# Mutating a nanobody against a BACON domain-containing protein

The starting design is a nanobody that sits against strands and adjoining loops of a BACON domain-containing protein from Weeksellaceae. Nothing here was measured: both structures and binding effects are computational predictions.

Target: MNFTLPLIASIAILSVFSSCKEREEDPNESLSVAFTVQATPGVKIKSVVTQVGTVQSTKFNVPGTTWSSEPQIVNTSQGAVHLASTAEGTGADSRLIVRIFVNGEQKAVDTANGINLMAKTVVDFNK

Starting nanobody: DVQLQASGGGSVQAGGSLRLSCVASQNISRFNVMGWYRQVPGSQRERVALILGDFTDYAGSVEGRFTISRDNAKNSIYLQMNNLKPEDSAVYYCRALSSGDYWGQGTQVTVSS

Predicted starting complex, target first:
């Protein structure tokens, strides 16, 4: 059965092939993303949570006072990247700093001070 | 496309030093995330050192012995490796990221006891 009339079927087929947004090269941008956590001496980093779009990763009991993610390529279609960390400080001057780098530039930062430390930040690719 | 050329590997006795170099075919100022990785046959490639802006981070096994550095004028990054140990023997790869992910061909480091 030829339900594709020459004129109507041609227009519909061309529109599907030509106008299919999913077949274009991705209009979204690929960027490098890295997450870092730094703390002052004596601080115990209890957790680091990263989220890329809907995918979340958690690390517990991070040794030392610095941590960094494996740098990764992220497409802006993922919407946002999030970073959160908790830590236990030794006194009022203890600090916890979380940063998100996009293409090697710091785009987001948060700092916490004290004994019960929580810091979190986000980069939203859509603003 | 960008080409990365790693060099400076070789054989050295334990306790010795080597300096690895990685030269880019294009201006590396466009690559803000760079690093050194190493691989022993039969194992996964592991990150050795990372540099991004003023932030550097090292694998625990090399901390205090290795130093990553960057010289944009020479289109190069370096890995200064001091107090080398037999377990540092591997092929070392440089990596650069921006919107793309680029790897050098690697340079062999062999540390004999």
């Amino acid at each position: 059965m030829n339900f594709t009339l020459p004129l109507i079927a041609s227009i519909a087929i061309l529109s599907v092939f030509s106008s299919c947004k999913e077949r274009e090269e991705d209009p979204n941008e690929s960027l490098s993303v890295a997450f870092t956590v730094q703390a002052t001496p004596g601080v115990k980093i209890k957790s680091v949570v990263t989220q890329v779009g809907t995918v979340q990763s958690t690390k517990f009991n991070v040794p030392g006072t610095t941590w960094s993610s494996e740098p990764q390529i992220v497409n802006t279609s993922q919407g946002a990247v999030h970073l959160a960390s908790t830590a236990e400080g030794t006194g009022a001057d203890s600090r916890l700093i979380v940063r998100i780098f996009v293409n090697g530039e710091q785009k987001a930062v948060d700092t916490a001070n004290g004994i019960n430390l929580m810091a979190k930040t986000v980069v939203d690719f859509n603003k | 496309d960008v080409q990365l050329q790693a060099s400076g590997g070789g054989s050295v006795q334990a306790g010795g030093s080597l300096r690895l170099s990685c030269v880019a075919s294009q201006n590396i100022s466009r690559f803000n995330v760079m690093g050194w990785y190493r691989q022993v046959p039969g194992s996964q490639r592991e990150r050795v050192a990372l540099i991004l802006g003023d932030f550097t981070d090292y694998a625990g096994s090399v901390e205090g012995r290795f130093t990553i550095s960057r010289d944009n004028a020479k289109n190069s990054i370096y890995l200064q490796m001091n107090n080398l140990k037999p377990e540092d023997s591997a092929v070392y790869y440089c990596r650069a990221l921006s919107s793309g992910d680029y790897w050098g061909q690697g340079t062999q480091v062999t540390v004999s006891s």

Numbering runs sequentially along each chain, with no antibody scheme. The binder's Tyr37, Arg47 and Arg95 converge on target Glu70, while Val33, Leu50 and Leu97 pack against target Pro71. CDR2 lies over target Thr36, Gln38, Ser68 and Phe101, and CDR3 reaches target Ser32.

Every mutation is in the binder, and each mutant is compared with the baseline, the best design so far.

## F31Q

Phe31 in CDR1 has no steady target contact. F31Q is predicted to enhance affinity and becomes the baseline. Gln31 forms a backbone-to-backbone hydrogen bond with target Gly104. That bond needs no particular side chain, so glutamine may help by letting the loop settle differently.

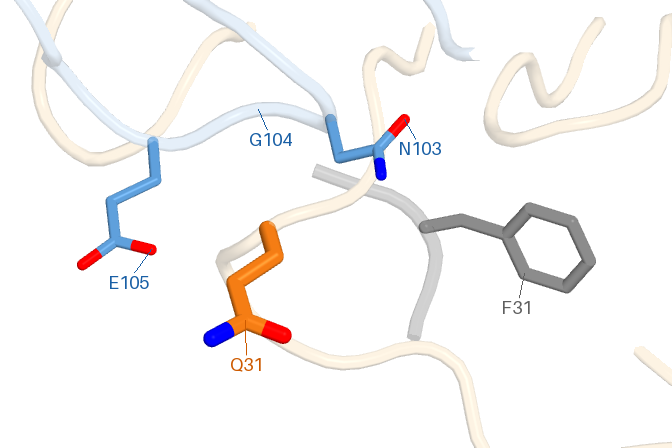
F31Q, with the old side chain (gray) overlaid on the new pose, the new one in orange, and target Asn103, Gly104 and Glu105 in blue. Each close-up shows one of several predicted models, with close polar atoms joined by dashes; only those that persist from model to model count as bonds in the text.

## L97V

Leu97 in CDR3 packs against target Ser32, Pro71, Gln72 and Ile73. L97V is expected to bind more strongly and is kept. Val97 retains only Pro71, while Gln31 picks up target Glu105. A compact side chain may fit better despite touching less.

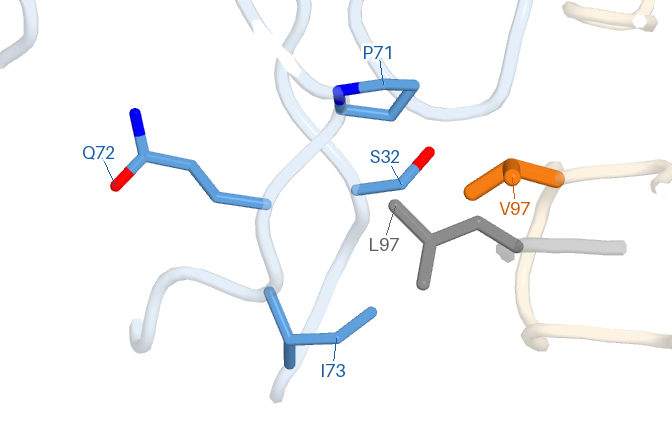
L97V beside target Ser32, Pro71, Gln72 and Ile73.

## R95I

Arg95 in CDR3 forms a salt bridge with target Glu70. With R95I, predicted binding deteriorates sharply, so Arg95 stays. No reliable pose emerges, plausibly because isoleucine offers the carboxylate neither charge nor hydrogen bonds.

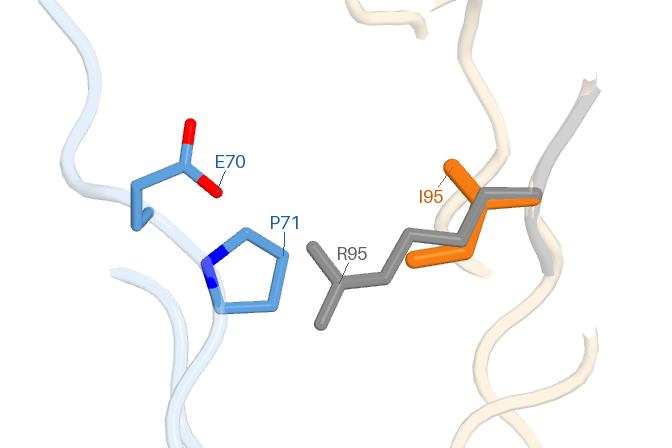
R95I laid onto the baseline pose, near target Glu70 and Pro71.

## Q31F

Gln31 rests against target Glu105. Q31F makes the binder a poorer one in the model and is dropped. Phenylalanine again finds no steady partner, suggesting that this polar edge has little use for an aromatic ring.

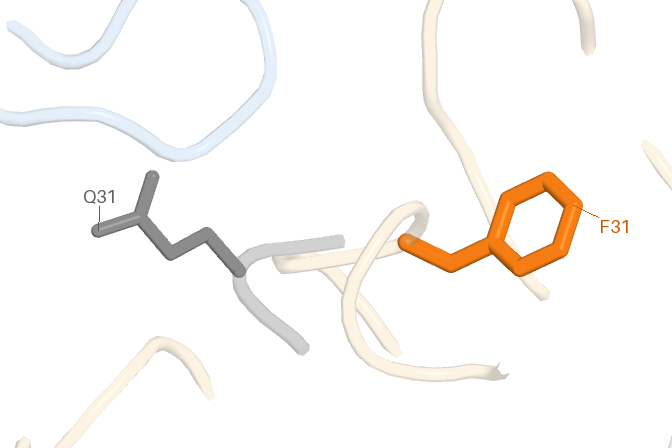
Q31F, with the old binder overlaid on the new pose and no target residue close enough to draw.

## V97L and S98T

Val97 touches target Pro71, and Ser98 hydrogen-bonds to target Ser32 through its backbone. The pair ranks below the baseline for predicted binding and is rejected. Leu97 regains its broader packing and Thr98 keeps the bond, but Asp57 loses its packing on target Thr66. This fits the earlier preference for valine, though threonine's share is unknown.

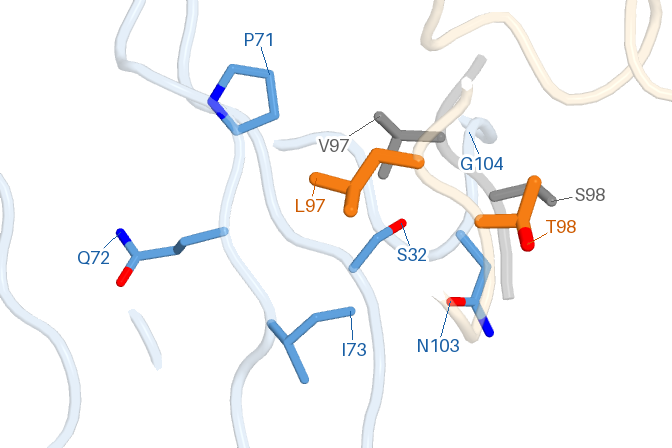
V97L and S98T near target Ser32, Pro71, Gln72 and Ile73.

## L50N and D57I

In CDR2, Leu50 grazes target Ser68, Ser69 and Pro71, while Asp57 hydrogen-bonds to target Thr66 and Ser68. Together the mutations greatly reduce computed binding and are discarded. Asn50 only brushes Pro71, and Ile57 merely packs on Ser68. Losing aspartate's hydrogen bonds is a likely cost, but neither change is isolated.

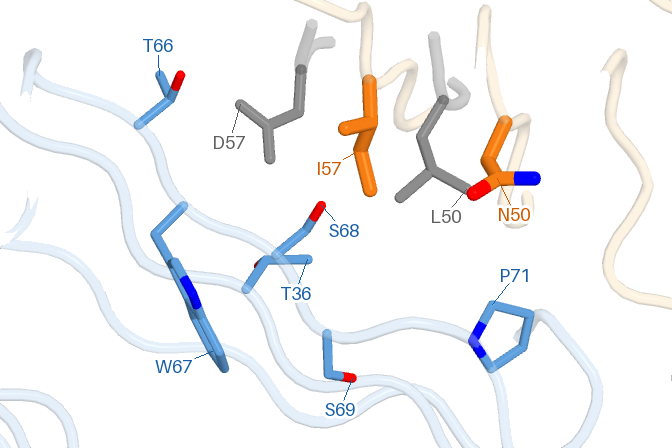
L50N and D57I near target Thr66, Trp67, Ser68, Ser69 and Pro71.

## R95K

This mutation puts another positive residue in place of Arg95, the partner of target Glu70. R95K is predicted to lower affinity greatly and is not kept. As with isoleucine, the pose is uncertain. Charge alone seems insufficient: arginine's reach and flat, hydrogen-bonding guanidinium probably matter.

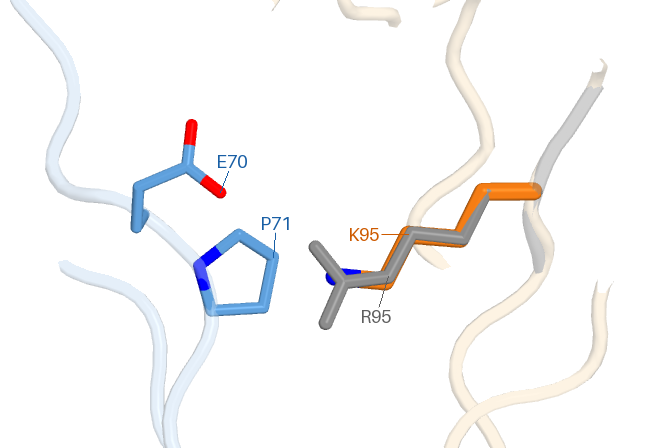
R95K laid onto the baseline pose, near target Glu70 and Pro71.

## N32A

Asn32 in CDR1 only skims target Gly104. N32A should bind more strongly, by prediction, and becomes the baseline. Ala32 skims the same residue, while Gln31 and Asp57 each lose some packing. The contacts don't explain the gain.

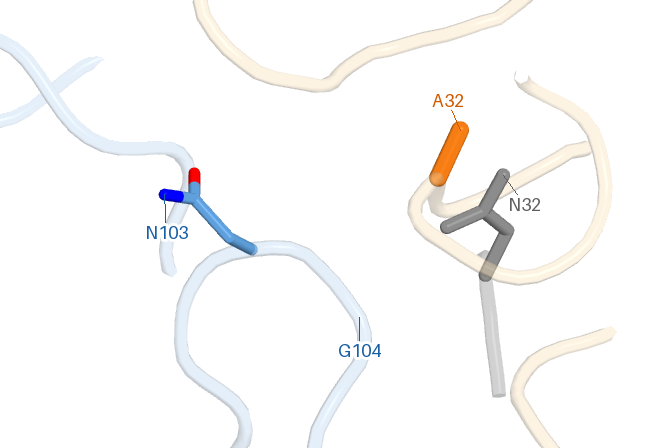
N32A beside target Asn103 and Gly104.

## Q31G, A32M and L52R

Gln31 and Ala32 lightly touch the target loop around Gly104, and Leu52 packs on target Phe101 and Gly104. Modelled binding falls steeply, and the baseline stands. There is no dependable pose to interpret. Arginine may suit the nonpolar patch poorly, but glycine's flexibility or methionine's bulk could also contribute.

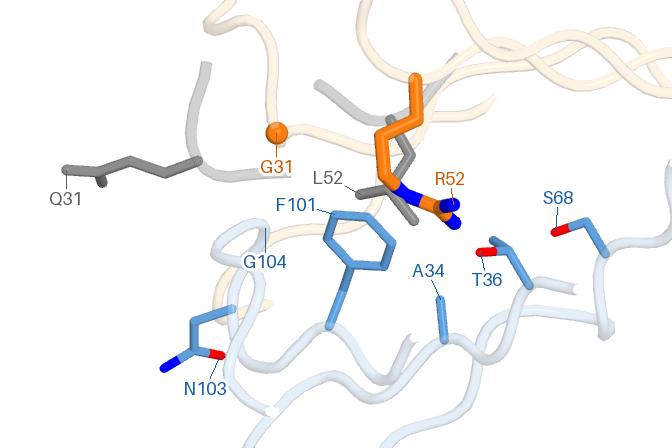
The Q31G and L52R sites near target Phe101, Asn103 and Gly104.

## S98G

Ser98 makes a backbone-to-backbone hydrogen bond with target Ser32. S98G leaves the binder inferior in predicted binding and is set aside. Gly98 only grazes target Ser32, Ile73 and Asn103. In this background, a more flexible backbone may hold the bond less well.

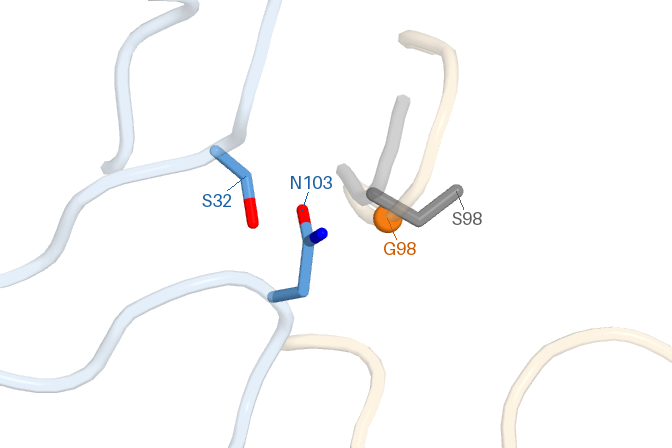
S98G beside target Ser32 and Asn103.

## F55M, V97A and S98H

Phe55 covers target Thr36, Gln38, Thr66 and Ser68; Val97 touches target Pro71, and Ser98 bonds to target Ser32. The mutant ranks far lower for computed binding and is dropped. Ala97 and His98 both bond to Ser32, but Met55 packs only on target Gln38 and Phe101, and Asp57 loses hydrogen bonds. Removing the ring may loosen CDR2, though the effects can't be separated.

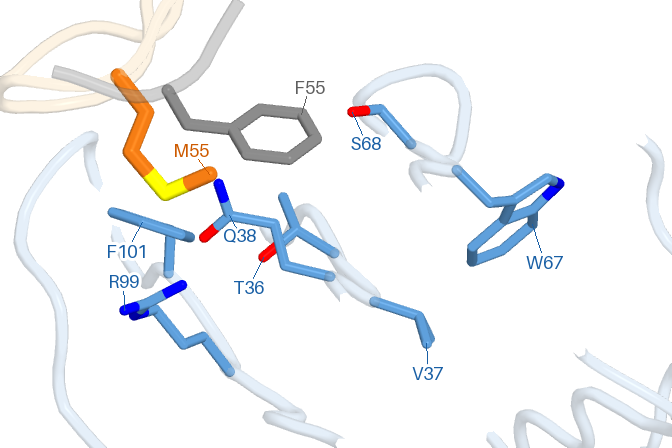
The F55M site near target Thr36, Gln38, Ser68 and Phe101.

## L50R

Leu50 sits lightly against target Ser68, Ser69 and Pro71. L50R cuts predicted binding severely, so leucine stays. Arg50 forms a salt bridge with target Glu70 and hydrogen-bonds to Ser68 and Ser69, but the binder's Arg47 loses its bonds to those serines. The newcomer apparently competes for partners already taken and crowds positive charge together.

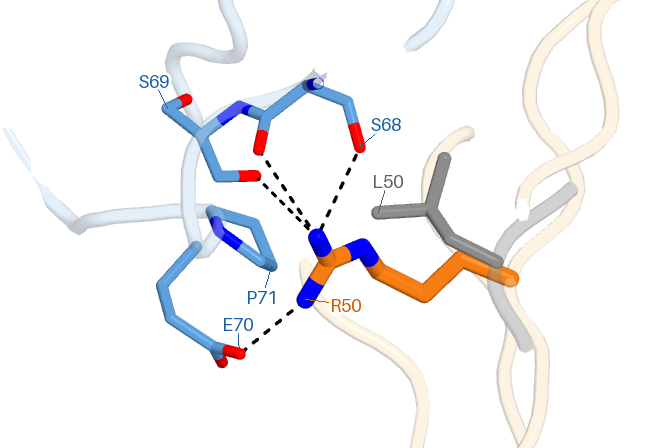
L50R beside target Ser68, Ser69, Glu70 and Pro71.

## L52I, F55Y and S98G

Leu52 contacts target Phe101 and Gly104, Phe55 lies over target Thr36, Gln38, Thr66 and Ser68, and Ser98 bonds to target Ser32. The combination is predicted to raise affinity, and all three carry forward.

Ile52 keeps leucine's partners, while Tyr55 packs on target Thr36, Gln38 and Phe101 and hydrogen-bonds to Ser68. Gly98 again loses the backbone bond. Since S98G alone was unfavorable, the CDR2 changes probably supply the gain, perhaps through tyrosine's hydroxyl.

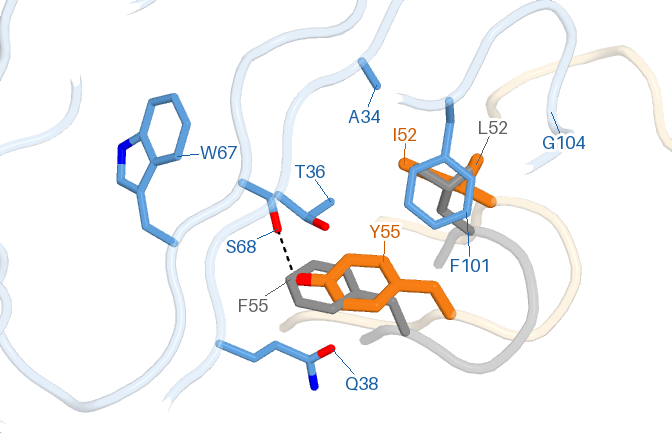
The L52I and F55Y sites near target Thr36, Gln38, Ser68, Phe101 and Gly104.

## D57L and D101Y

Asp57 hydrogen-bonds to target Thr66 and Ser68, while the binder's Asp101 just brushes target Ile73. Much weaker binding is expected, and the pair is rejected. Tyr101 packs on target Gln72 and Ile73, bonding to the latter's backbone. However, Leu57 offers only packing, and Tyr55 loses its Ser68 bond. As with D57I, stripping polar partners from the target's hydroxyls is a plausible cause.

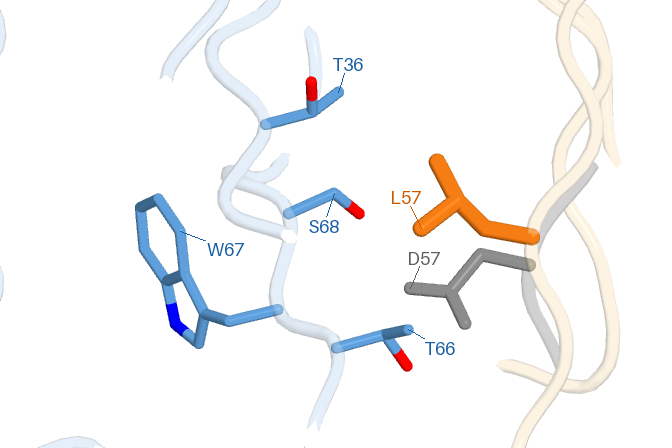
The D57L site near target Thr36, Thr66, Trp67 and Ser68.

## Y55I, G100L and D101T

Tyr55 packs on target Thr36, Gln38 and Phe101 and bonds to Ser68; the binder's Gly100 and Asp101 graze target Ile73. Predicted binding deteriorates badly, so none is kept. The pose shifts, Ile55 retains only Phe101, and Asp57 loses its Ser68 bond. Leu100 and Thr101 still just graze Ile73, making the missing tyrosine the likelier, though unproven, cause.

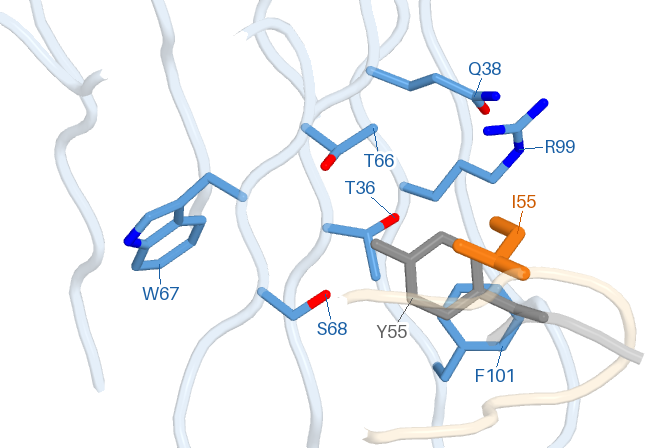
The Y55I site near target Thr36, Gln38, Ser68 and Phe101.

## V33A and S99K

Val33 in CDR1 packs on target Pro71, and Ser99 in CDR3 lightly touches target Ile73. The pair makes the binder superior in predicted binding and becomes the baseline. Ala33 keeps Pro71, while Lys99 only skims target Ser30 and Ile73. Leu50 now packs on Pro71, and Val97 gains target Gln72 and a backbone bond to target Ser32. Alanine may let its neighbors close in, though lysine could contribute too.

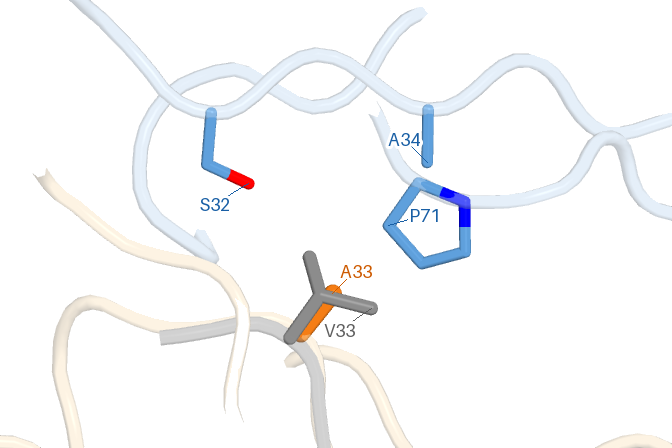
The V33A site near target Ser32, Ala34 and Pro71.

## I52G and Y55L

Ile52 rests on target Phe101 and Gly104, beside Tyr55 with its packing and its bond to target Ser68. The mutant ranks far below the baseline for predicted binding and is discarded. The pose moves: Gly52 has no steady contact, Leu55 merely brushes target Gln106, and Ala33 and Asp57 lose contacts. Removing both side chains probably leaves CDR2 poorly seated.

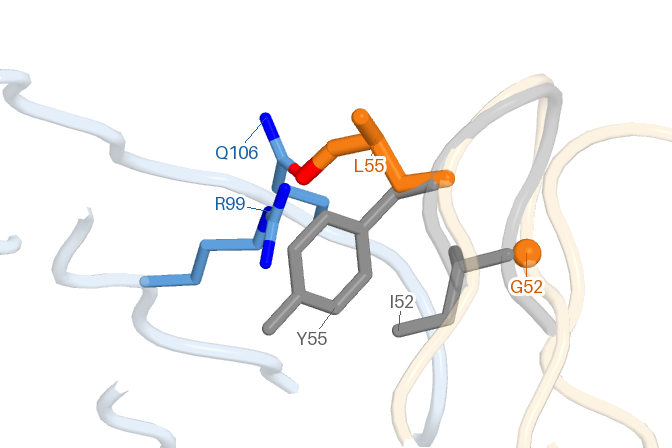
I52G and Y55L, with the old binder overlaid on the new pose, near target Arg99 and Gln106.

## The resulting design and what the target wants

The best design carries F31Q, N32A, V33A, L52I, F55Y, L97V, S98G and S99K. It is predicted to bind far better than the start, with a confidently modelled interface.

Best design: DVQLQASGGGSVQAGGSLRLSCVASQNISRQAAMGWYRQVPGSQRERVALIIGDYTDYAGSVEGRFTISRDNAKNSIYLQMNNLKPEDSAVYYCRAVGKGDYWGQGTQVTVSS

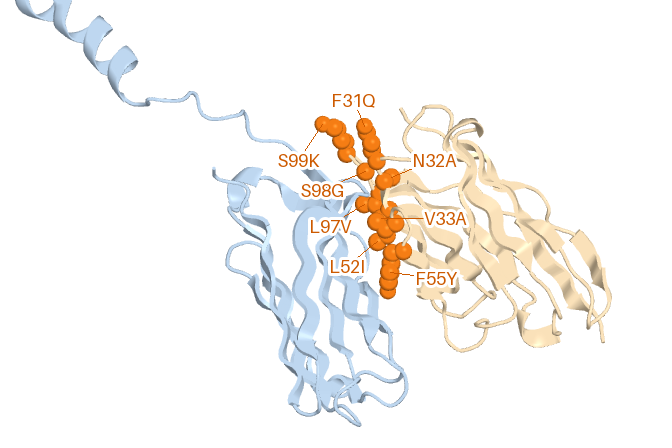
The whole complex, with the target pale blue, the binder pale orange and side chains that differ from the start as orange spheres.

The predictions favor surrounding target Glu70 with the binder's Tyr37, Arg47 and Arg95. Position 95 needs arginine, with even lysine faring poorly, whereas an extra arginine at 50 is best avoided. Around target Pro71, they favor modest nonpolar side chains: Ala33, Leu50 and Val97.

In CDR2, they favor a branched hydrophobe at 52 against target Phe101, an aromatic at 55 (tyrosine in the best design), and Asp57 for the hydroxyls of target Thr66 and Ser68. Every mutant lacking that ring or that aspartate fares much worse, although each carries other changes too.

At the CDR1 edge, the predictions prefer glutamine to phenylalanine at 31 and alanine to asparagine at 32. Gly98 and Lys99 are carried along without evidence of helping on their own. Above all, avoid trading the established polar network for new contacts, since touching more of this target often fails to improve predicted binding.